# Changing a nanobody against phosphocarrier protein HPr

The target is phosphocarrier protein HPr.

Target sequence: MLRAALLTIQTAQNIVIVQEVVVKNQAGLHTRPAAAVVKLASRFKSDFFIEMQGVVINAKSIIGVMSLAAPKGTKLTLKLDGEDADEAARQLVEFFEQGFGEQ

Starting nanobody, numbered sequentially rather than by an antibody scheme: EVQVVESGGGLVQPGGSLRLSCAASGFSSSINIDIIGWYRQAPGNQHERVAIIFRSGFTHYPDSVKGRFTISRDNAKNTGYLQMNSLKSEDTAVYYCATIVIPSPGSPPRYWGQGTQVTVSS

Predicted structure:
Amino acid sequence: MLRAALLTIQTAQNIVIVQEVVVKNQAGLHTRPAAAVVKLASRFKSDFFIEMQGVVINAKSIIGVMSLAAPKGTKLTLKLDGEDADEAARQLVEFFEQGFGEQ
Amino acid sequence: EVQVVESGGGLVQPGGSLRLSCAASGFSSSINIDIIGWYRQAPGNQHERVAIIFRSGFTHYPDSVKGRFTISRDNAKNTGYLQMNSLKSEDTAVYYCATIVIPSPGSPPRYWGQGTQVTVSS
Repeated sequence: MLRAALLTIQTAQNIVIVQEVVVKNQAGLHTRPAAAVVKLASRFKSDFFIEMQGVVINAKSIIGVMSLAAPKGTKLTLKLDGEDADEAARQLVEFFEQGFGEQ
Repeated sequence: EVQVVESGGGLVQPGGSLRLSCAASGFSSSINIDIIGWYRQAPGNQHERVAIIFRSGFTHYPDSVKGRFTISRDNAKNTGYLQMNSLKSEDTAVYYCATIVIPSPGSPPRYWGQGTQVTVSS
């Protein structure tokens, strides 16, 4: 492979984004916020994964997100890979920081 | 200093199989590979991630290859593998391996190999 072809791939692909968030709403990451997280994530082309205590799930899957059973106070690591990963991470972090619009 | 080298590409008939390898070196003992990913790019197309494996063993595949491709890794050797079965002409592409180390905060560095050509043709 030529160096130019490698540079083309690296230029067309954003760097993987890693962000830490805390579940802030009283009820935790239950069905409603889990569905909302998946819906927000699905607006982006980037793959989205969440890691909790060494367990990784596909965060574009409601079954995946719900399997975390993350209560209030849980620390999660968001991992995004794709060309729109920066903007996706920004919106997802904000959504977690707002407690999914719940108390 | 960090090097990623792919191997195992070649010419194969439809329905055939290939096994790609991704050997990563130059890491210090304090750096651990978190993610190994395989990506491909065909002429005239944008790149596509076809497999990802986390240090935990969690894997993810797009629908285009699910059930046909299997990613695995040997953490002791810092090596990833892509077993490609039931190959189709649309799998023809240059395949690239990328490694992502467990990060400092923000955007962890991704290390790419040079690519290996896979051609599926009768």

Nothing here comes from a binding experiment: structures and outcomes alike are predictions.

## Mutant 1: p.Phe54Ile and p.Arg110Met

What happens when isoleucine replaces the nanobody's Phe54 in CDR2 and methionine replaces Arg110 in CDR3?

Result: The mutant is predicted to bind far more weakly, and the starting design remains the parent, the best so far. In the parent, Phe54 rests against HPr Phe49 and Val56, while Arg110 hydrogen-bonds to HPr Gln13 and forms a salt bridge with HPr Asp81. The mutant cannot be placed reliably on the target. Losing the ring, the charge or both could be responsible.

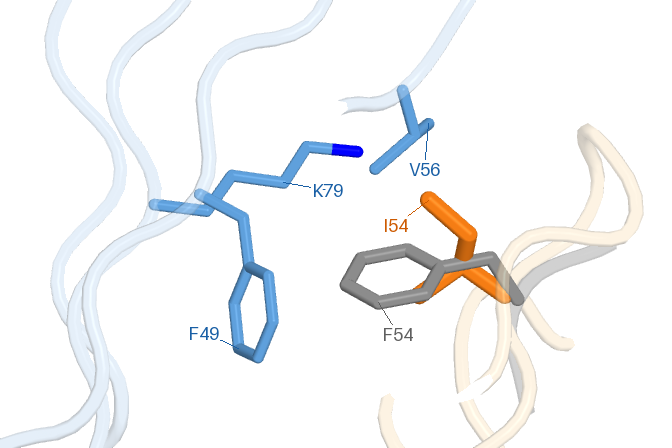
The p.Phe54Ile change overlaid on the parent's pose, with the old side chain gray, the new one orange, and HPr Phe49, Val56 and Lys79 blue. Dashes in these pictures mark polar contacts in a single prediction; the discussion ignores those that don't recur across predictions.

## Mutant 2: p.His60Asn, p.Ile100Phe and p.Gly106Tyr

How does asparagine at CDR2 position 60 fare alongside aromatic rings at CDR3 positions 100 and 106?

Result: The combination is far inferior by the score and is dropped. The parent's His60 and Ile100 touch HPr Phe49 and Val16, respectively, and Gly106 shares a backbone hydrogen bond with HPr Val18. Two bulky rings might crowd CDR3 away from HPr, but there is no dependable pose to confirm it.

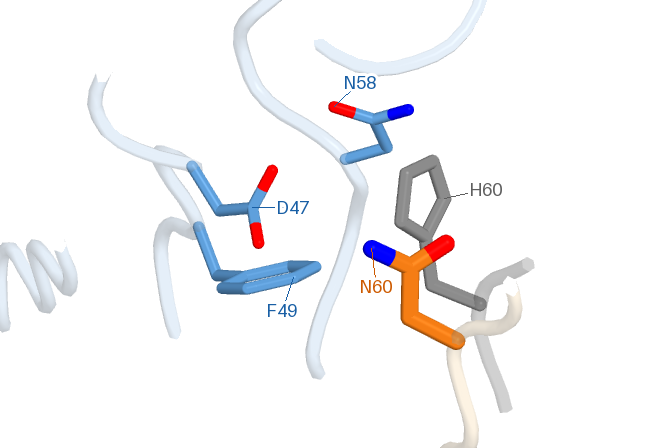
The p.His60Asn change beside HPr Asp47, Phe49 and Asn58.

## Mutant 3: p.His60Asn, p.Gly106Asp and p.Pro108Tyr

What if the same asparagine comes with aspartate at 106 and tyrosine at 108 in CDR3?

Result: This mutant is predicted to bind much more weakly, so the parent stays. The original Gly106 and Pro108 both meet HPr Val18, and the mutant's placement is uncertain. Flexible glycine and rigid proline may shape the loop for this strand, though the change at 60 could also contribute.

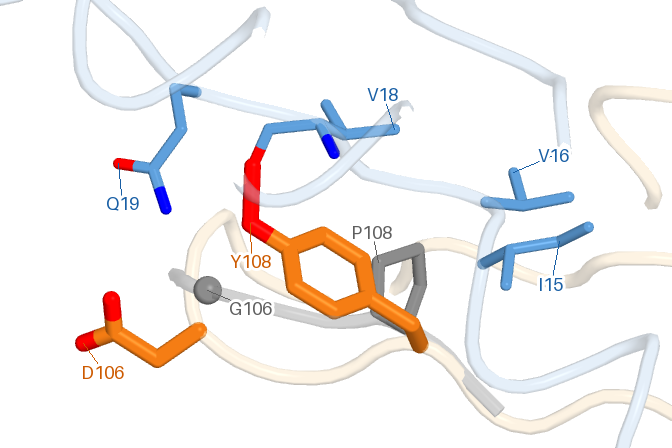
The p.Pro108Tyr and p.Gly106Asp changes near HPr Ile15, Val16, Val18 and Gln19.

## Mutant 4: p.His60Phe, p.Ile100Val and p.Pro103Thr

What comes of phenylalanine at 60 in CDR2, with valine at 100 and threonine at 103 in CDR3?

Result: The mutant is predicted to bind more tightly and becomes the parent. Phe60 keeps histidine's contact with HPr Phe49, where a less polar ring may fit better. The shorter Val100 only grazes HPr Val16, and Thr103 gives up proline's contact with HPr Val18.

Elsewhere, the nanobody's Ile102 and Pro105 gain contacts with HPr Lys79 and Glu20, respectively. Its Asp34, in CDR1, loses a salt bridge to HPr Lys79 but also escapes the like charge of HPr Glu51. No single change can take the credit.

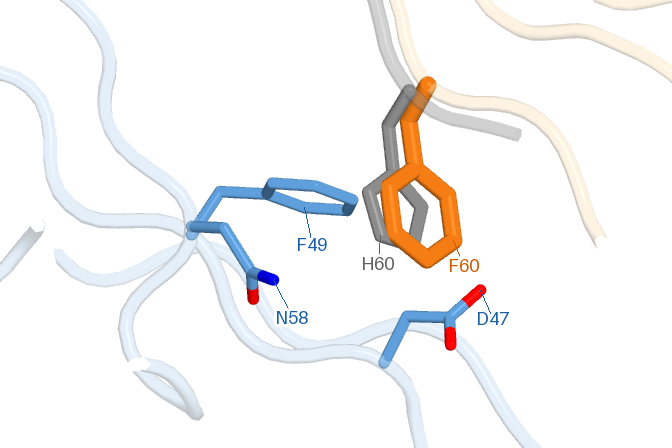
The p.His60Phe change beside HPr Asp47, Phe49 and Asn58.

## Mutant 5: p.Pro108Ala and p.Arg110Gln

How does CDR3 respond to alanine at 108 and glutamine at 110?

Result: By the score, the pair is inferior and is set aside. Ala108 still touches HPr Val18 but loses proline's contact with HPr Val16. Neutral Gln110 cannot keep the salt bridge to HPr Asp81 and merely brushes the target's Asn14, Ile15 and Val16. Both losses plausibly matter, although the pose also shifts, undoing the contacts just gained by the nanobody's Ile102 and Pro105.

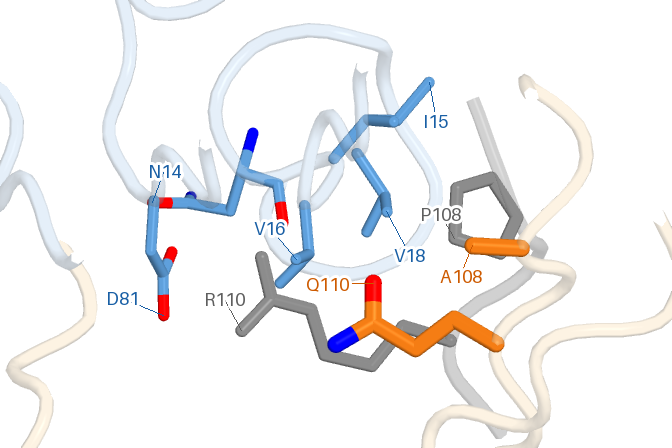
The p.Arg110Gln and p.Pro108Ala changes with HPr Asn14, Val16, Val18 and Asp81.

## Mutant 6: p.Phe58Leu and p.Gly106Met

What do leucine at CDR2 position 58 and methionine at CDR3 position 106 do together?

Result: The mutant is predicted to bind far more weakly, and neither change is kept. The parent's Phe58 spans HPr Phe49, Val56, Ile57 and Asn58, while Gly106 bonds to the backbone of HPr Val18. Two separate parts of the interface are altered at once, and no trustworthy pose emerges to distinguish their effects.

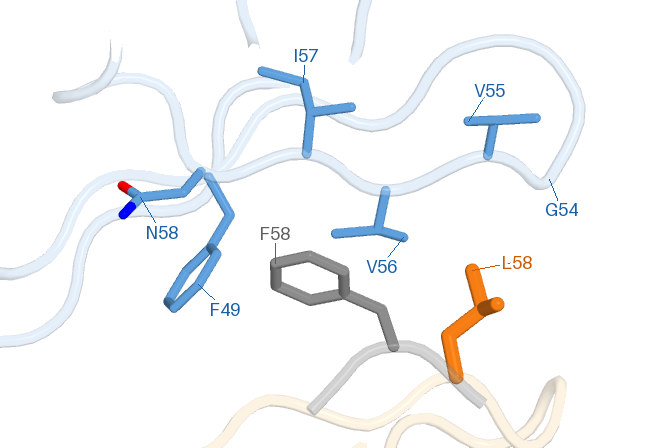
The p.Phe58Leu change among HPr Phe49, Val56, Ile57 and Asn58.

## Mutant 7: p.Phe58Val

What does a small, branched valine do at position 58 of CDR2?

Result: It is inferior by the score, so Phe58 stays. Of the patch that the ring covers, Val58 reaches only HPr Val56. The nanobody's Phe60 picks up contacts with HPr Val56, Ile57 and Asn58, apparently without fully compensating.

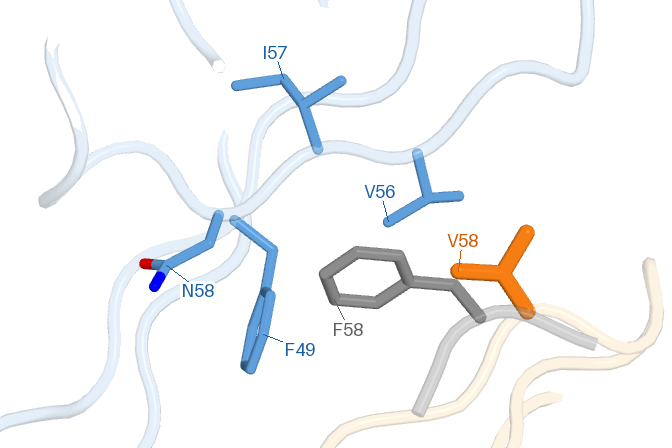
The p.Phe58Val change facing HPr Phe49, Val56, Ile57 and Asn58.

## Mutant 8: p.Phe58Asp

And what about a negatively charged aspartate at the same position?

Result: This mutant is predicted to bind about as tightly as the parent, which is retained. As with valine, the contacts of residue 58 shrink to HPr Val56, and the nanobody's Phe60 spreads over the vacated patch. Asp58, however, also hydrogen-bonds to the backbone of HPr Val56. That bond, unavailable to a valine side chain, may offset the lost packing.

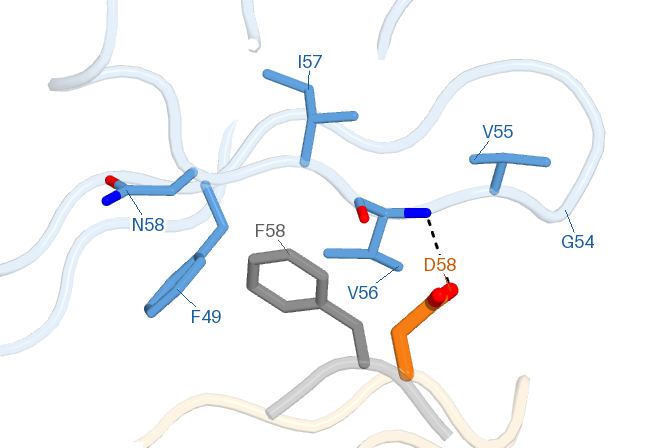
The p.Phe58Asp change beside HPr Phe49 and the stretch from Gly54 to Asn58.

## Mutant 9: p.Ile102Arg and p.Gly106Met

What is the effect of two long side chains in CDR3, arginine at 102 and methionine at 106?

Result: The mutant is predicted to bind more weakly and is not carried forward. Ile102 lies against HPr Val18 and Lys79, whereas Arg102 forms a salt bridge with HPr Glu51 but brings its positive charge near that same lysine. Met106 touches HPr Val18 and Gln19 but lacks glycine's backbone hydrogen bond, and the nanobody's Ser107 loses its bond to the backbone of HPr Val16. Repulsion and lost hydrogen bonds may outweigh the new contacts.

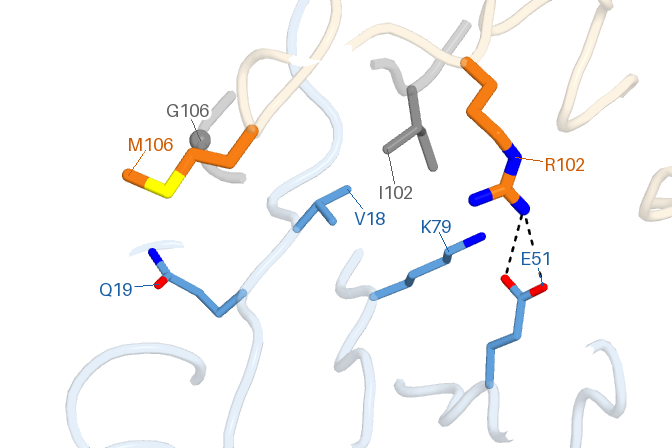
The p.Gly106Met and p.Ile102Arg changes with HPr Val18, Gln19, Glu51 and Lys79.

## Mutant 10: p.Phe58Leu

How does leucine at CDR2 position 58 fare on its own?

Result: It is far inferior by the score, and the parent stands. With the ring that covers HPr Phe49 and its neighbors replaced, no reliable pose is found. This change alone could therefore account for mutant 6. The contacts do not explain why leucine fares worse than valine, and the aspartate result suggests that hydrophobicity is a poor guide here.

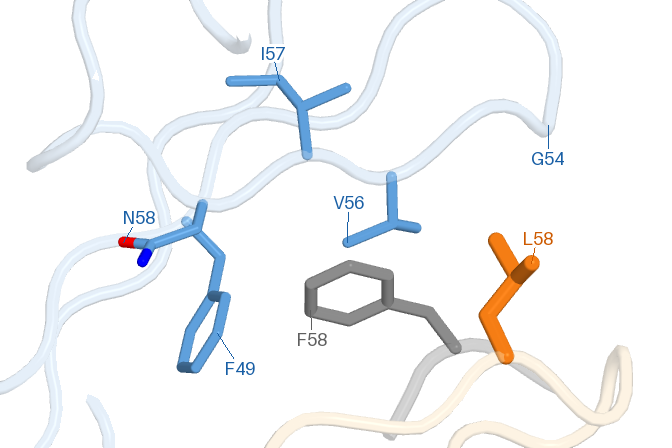
The p.Phe58Leu change near HPr Phe49, Gly54, Val56, Ile57 and Asn58.

## Mutant 11: p.Val101Ile and p.Arg110Lys

What follows from two conservative CDR3 changes, isoleucine at 101 and lysine at 110?

Result: The mutant is superior by the score and becomes the parent. Lys110 preserves arginine's salt bridge to HPr Asp81, adds a hydrogen bond to HPr Asn14, and lies against that residue and HPr Val16. Framework Tyr39 regains a hydrogen bond to HPr Asp81, and the nanobody's Phe60 reaches HPr Asn58. Residue 101 has no lasting target contact before or after, so lysine is the likelier contributor, though this pair does not isolate it.

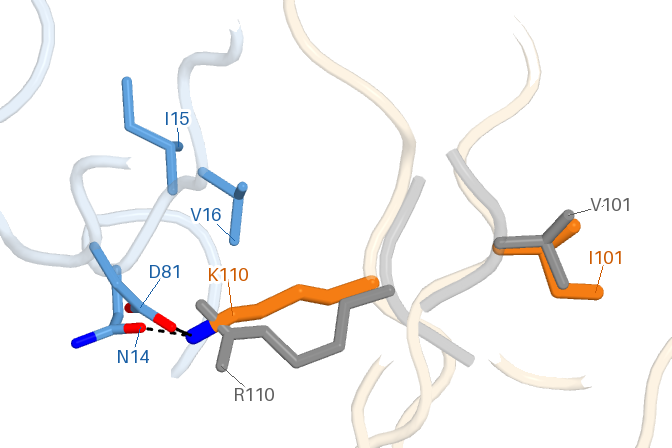
The p.Arg110Lys and p.Val101Ile changes with HPr Asn14, Ile15, Val16 and Asp81.

## Mutant 12: p.Phe54His

What happens when the ring at CDR2 position 54 becomes histidine?

Result: The nanobody is predicted to bind far more weakly, so Phe54 is kept. His54 still touches HPr Phe49 and Val56 and even adds a hydrogen bond to HPr Lys79, so the contacts alone do not explain the drop. Perhaps shielding a polar ring from water on this hydrophobic patch costs more than the bond repays.

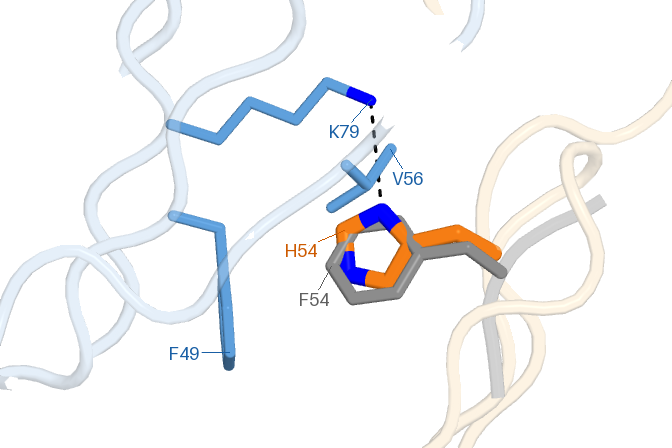
The p.Phe54His change beside HPr Phe49, Val56 and Lys79.

## Mutant 13: p.Ser56Ile, p.Phe58Leu and p.Lys110Thr

How do isoleucine at 56 and leucine at 58 in CDR2 combine with threonine at 110 in CDR3?

Result: The trio is far inferior by the score and is discarded. The parent's Ser56 only skims HPr Gly54 and Val56, and without a credible pose, isoleucine's effect is unknown. Leu58 is already costly alone, and threonine cannot reproduce the salt bridge from Lys110 to HPr Asp81.

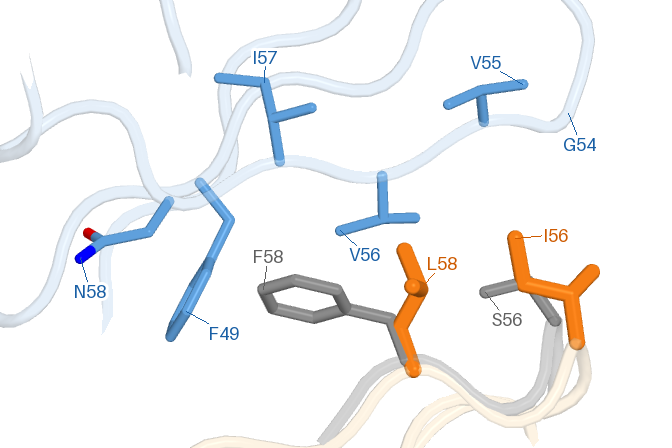
The p.Phe58Leu and p.Ser56Ile changes overlaid on the parent's pose, with HPr Phe49 and Gly54 through Asn58.

## Mutant 14: p.Phe54Trp, p.Phe58Met and p.Gly106Tyr

What about tryptophan at 54 and methionine at 58 in CDR2, plus tyrosine at 106 in CDR3?

Result: Predicted to bind much more weakly, this mutant leaves the parent in place. It replaces two rings that sit on HPr Phe49 and Val56, along with the glycine bonded to HPr Val18. Its position on HPr is unresolved, and any of the changes could be to blame.

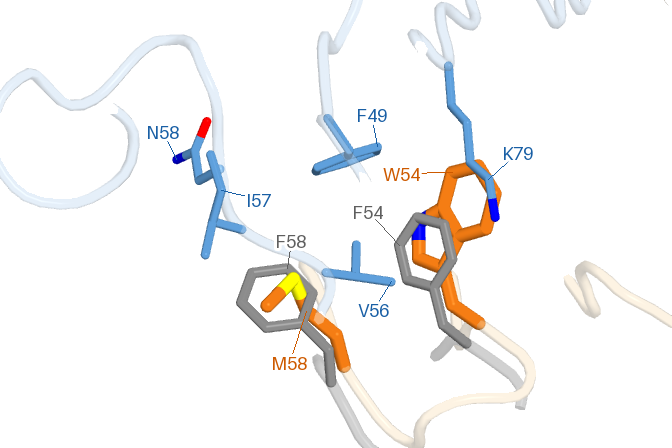
The p.Phe58Met and p.Phe54Trp changes near HPr Phe49, Val56, Asn58 and Lys79.

## Mutant 15: p.Ser107Arg

What does arginine do in place of serine at CDR3 position 107?

Result: The mutant is predicted to bind more tightly and takes over as parent. Serine's hydrogen bond to the backbone of HPr Val16 is gone, but Arg107 lies along HPr Ile15 and Ile17 and forms a salt bridge with Asp86 on an HPr helix. Arginine seems to suit this spot because its hydrocarbon stem covers nonpolar residues while its charged tip reaches an acid.

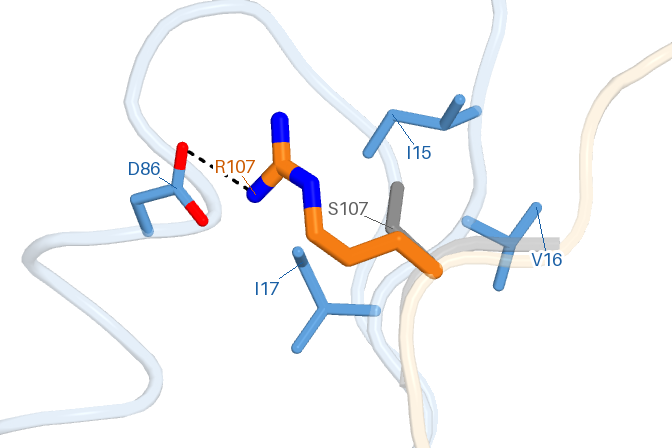
The p.Ser107Arg change with HPr Ile15, Val16, Ile17 and Asp86.

## Mutant 16: p.Lys110Arg

What if CDR3 position 110 returns to its original arginine?

Result: The reversal is far inferior by the score, so Lys110 stays. Arginine keeps the salt bridge to HPr Asp81 and a hydrogen bond to the backbone of HPr Gln13. It loses lysine's backbone bond with HPr Asn14 and its packing against HPr Asn14 and Val16, and framework Tyr39 lets go of HPr Asp81. Since the charge is unchanged, lysine's advantage probably lies in the fit of its slimmer tip.

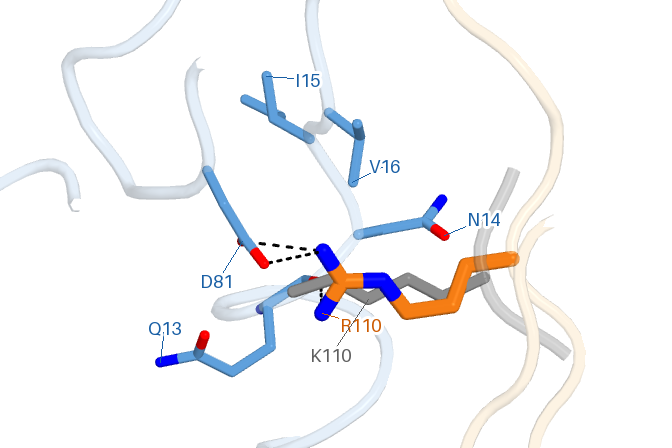
The p.Lys110Arg change beside HPr Gln13, Asn14, Val16 and Asp81.

## The combined changes

The best design overall is mutant 15, which carries p.His60Phe, p.Ile100Val, p.Val101Ile, p.Pro103Thr, p.Ser107Arg and p.Arg110Lys. It is predicted to bind far more tightly than the starting nanobody, with a confidently modelled interface.

Final sequence: EVQVVESGGGLVQPGGSLRLSCAASGFSSSINIDIIGWYRQAPGNQHERVAIIFRSGFTFYPDSVKGRFTISRDNAKNTGYLQMNSLKSEDTAVYYCATVIITSPGRPPKYWGQGTQVTVSS

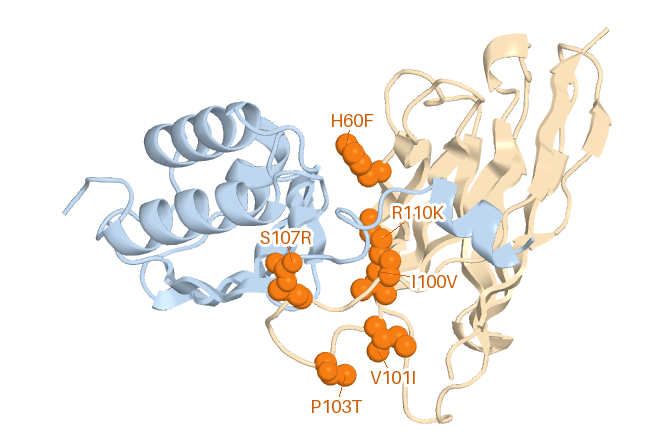
The whole final complex, with HPr pale blue, the nanobody pale orange, and side chains that differ from the start as orange spheres.

## What HPr wants from a binder

In CDR2, the predictions favor phenylalanines at 54, 58 and 60, gathered around HPr Phe49. They argue against histidine at 54 and against leucine or valine at 58. Aspartate is tolerated at 58, perhaps because it bonds to the target's backbone. Phe60 has only been assessed alongside other changes.

In CDR3, they favor Gly106 and Pro108, whose backbones pair with HPr Val18 and Val16, supported by nonpolar Val100 and Ile102. Every mutant replacing that glycine or proline is inferior by the score, though each carries other changes too.

Positive charge is favored where the shape also fits: Arg107 toward HPr Asp86, and Lys110, with framework Tyr39, toward HPr Asp81. The predictions discourage arginine at 110 and, less conclusively, neutral residues there or a positive charge at 102 beside HPr Lys79.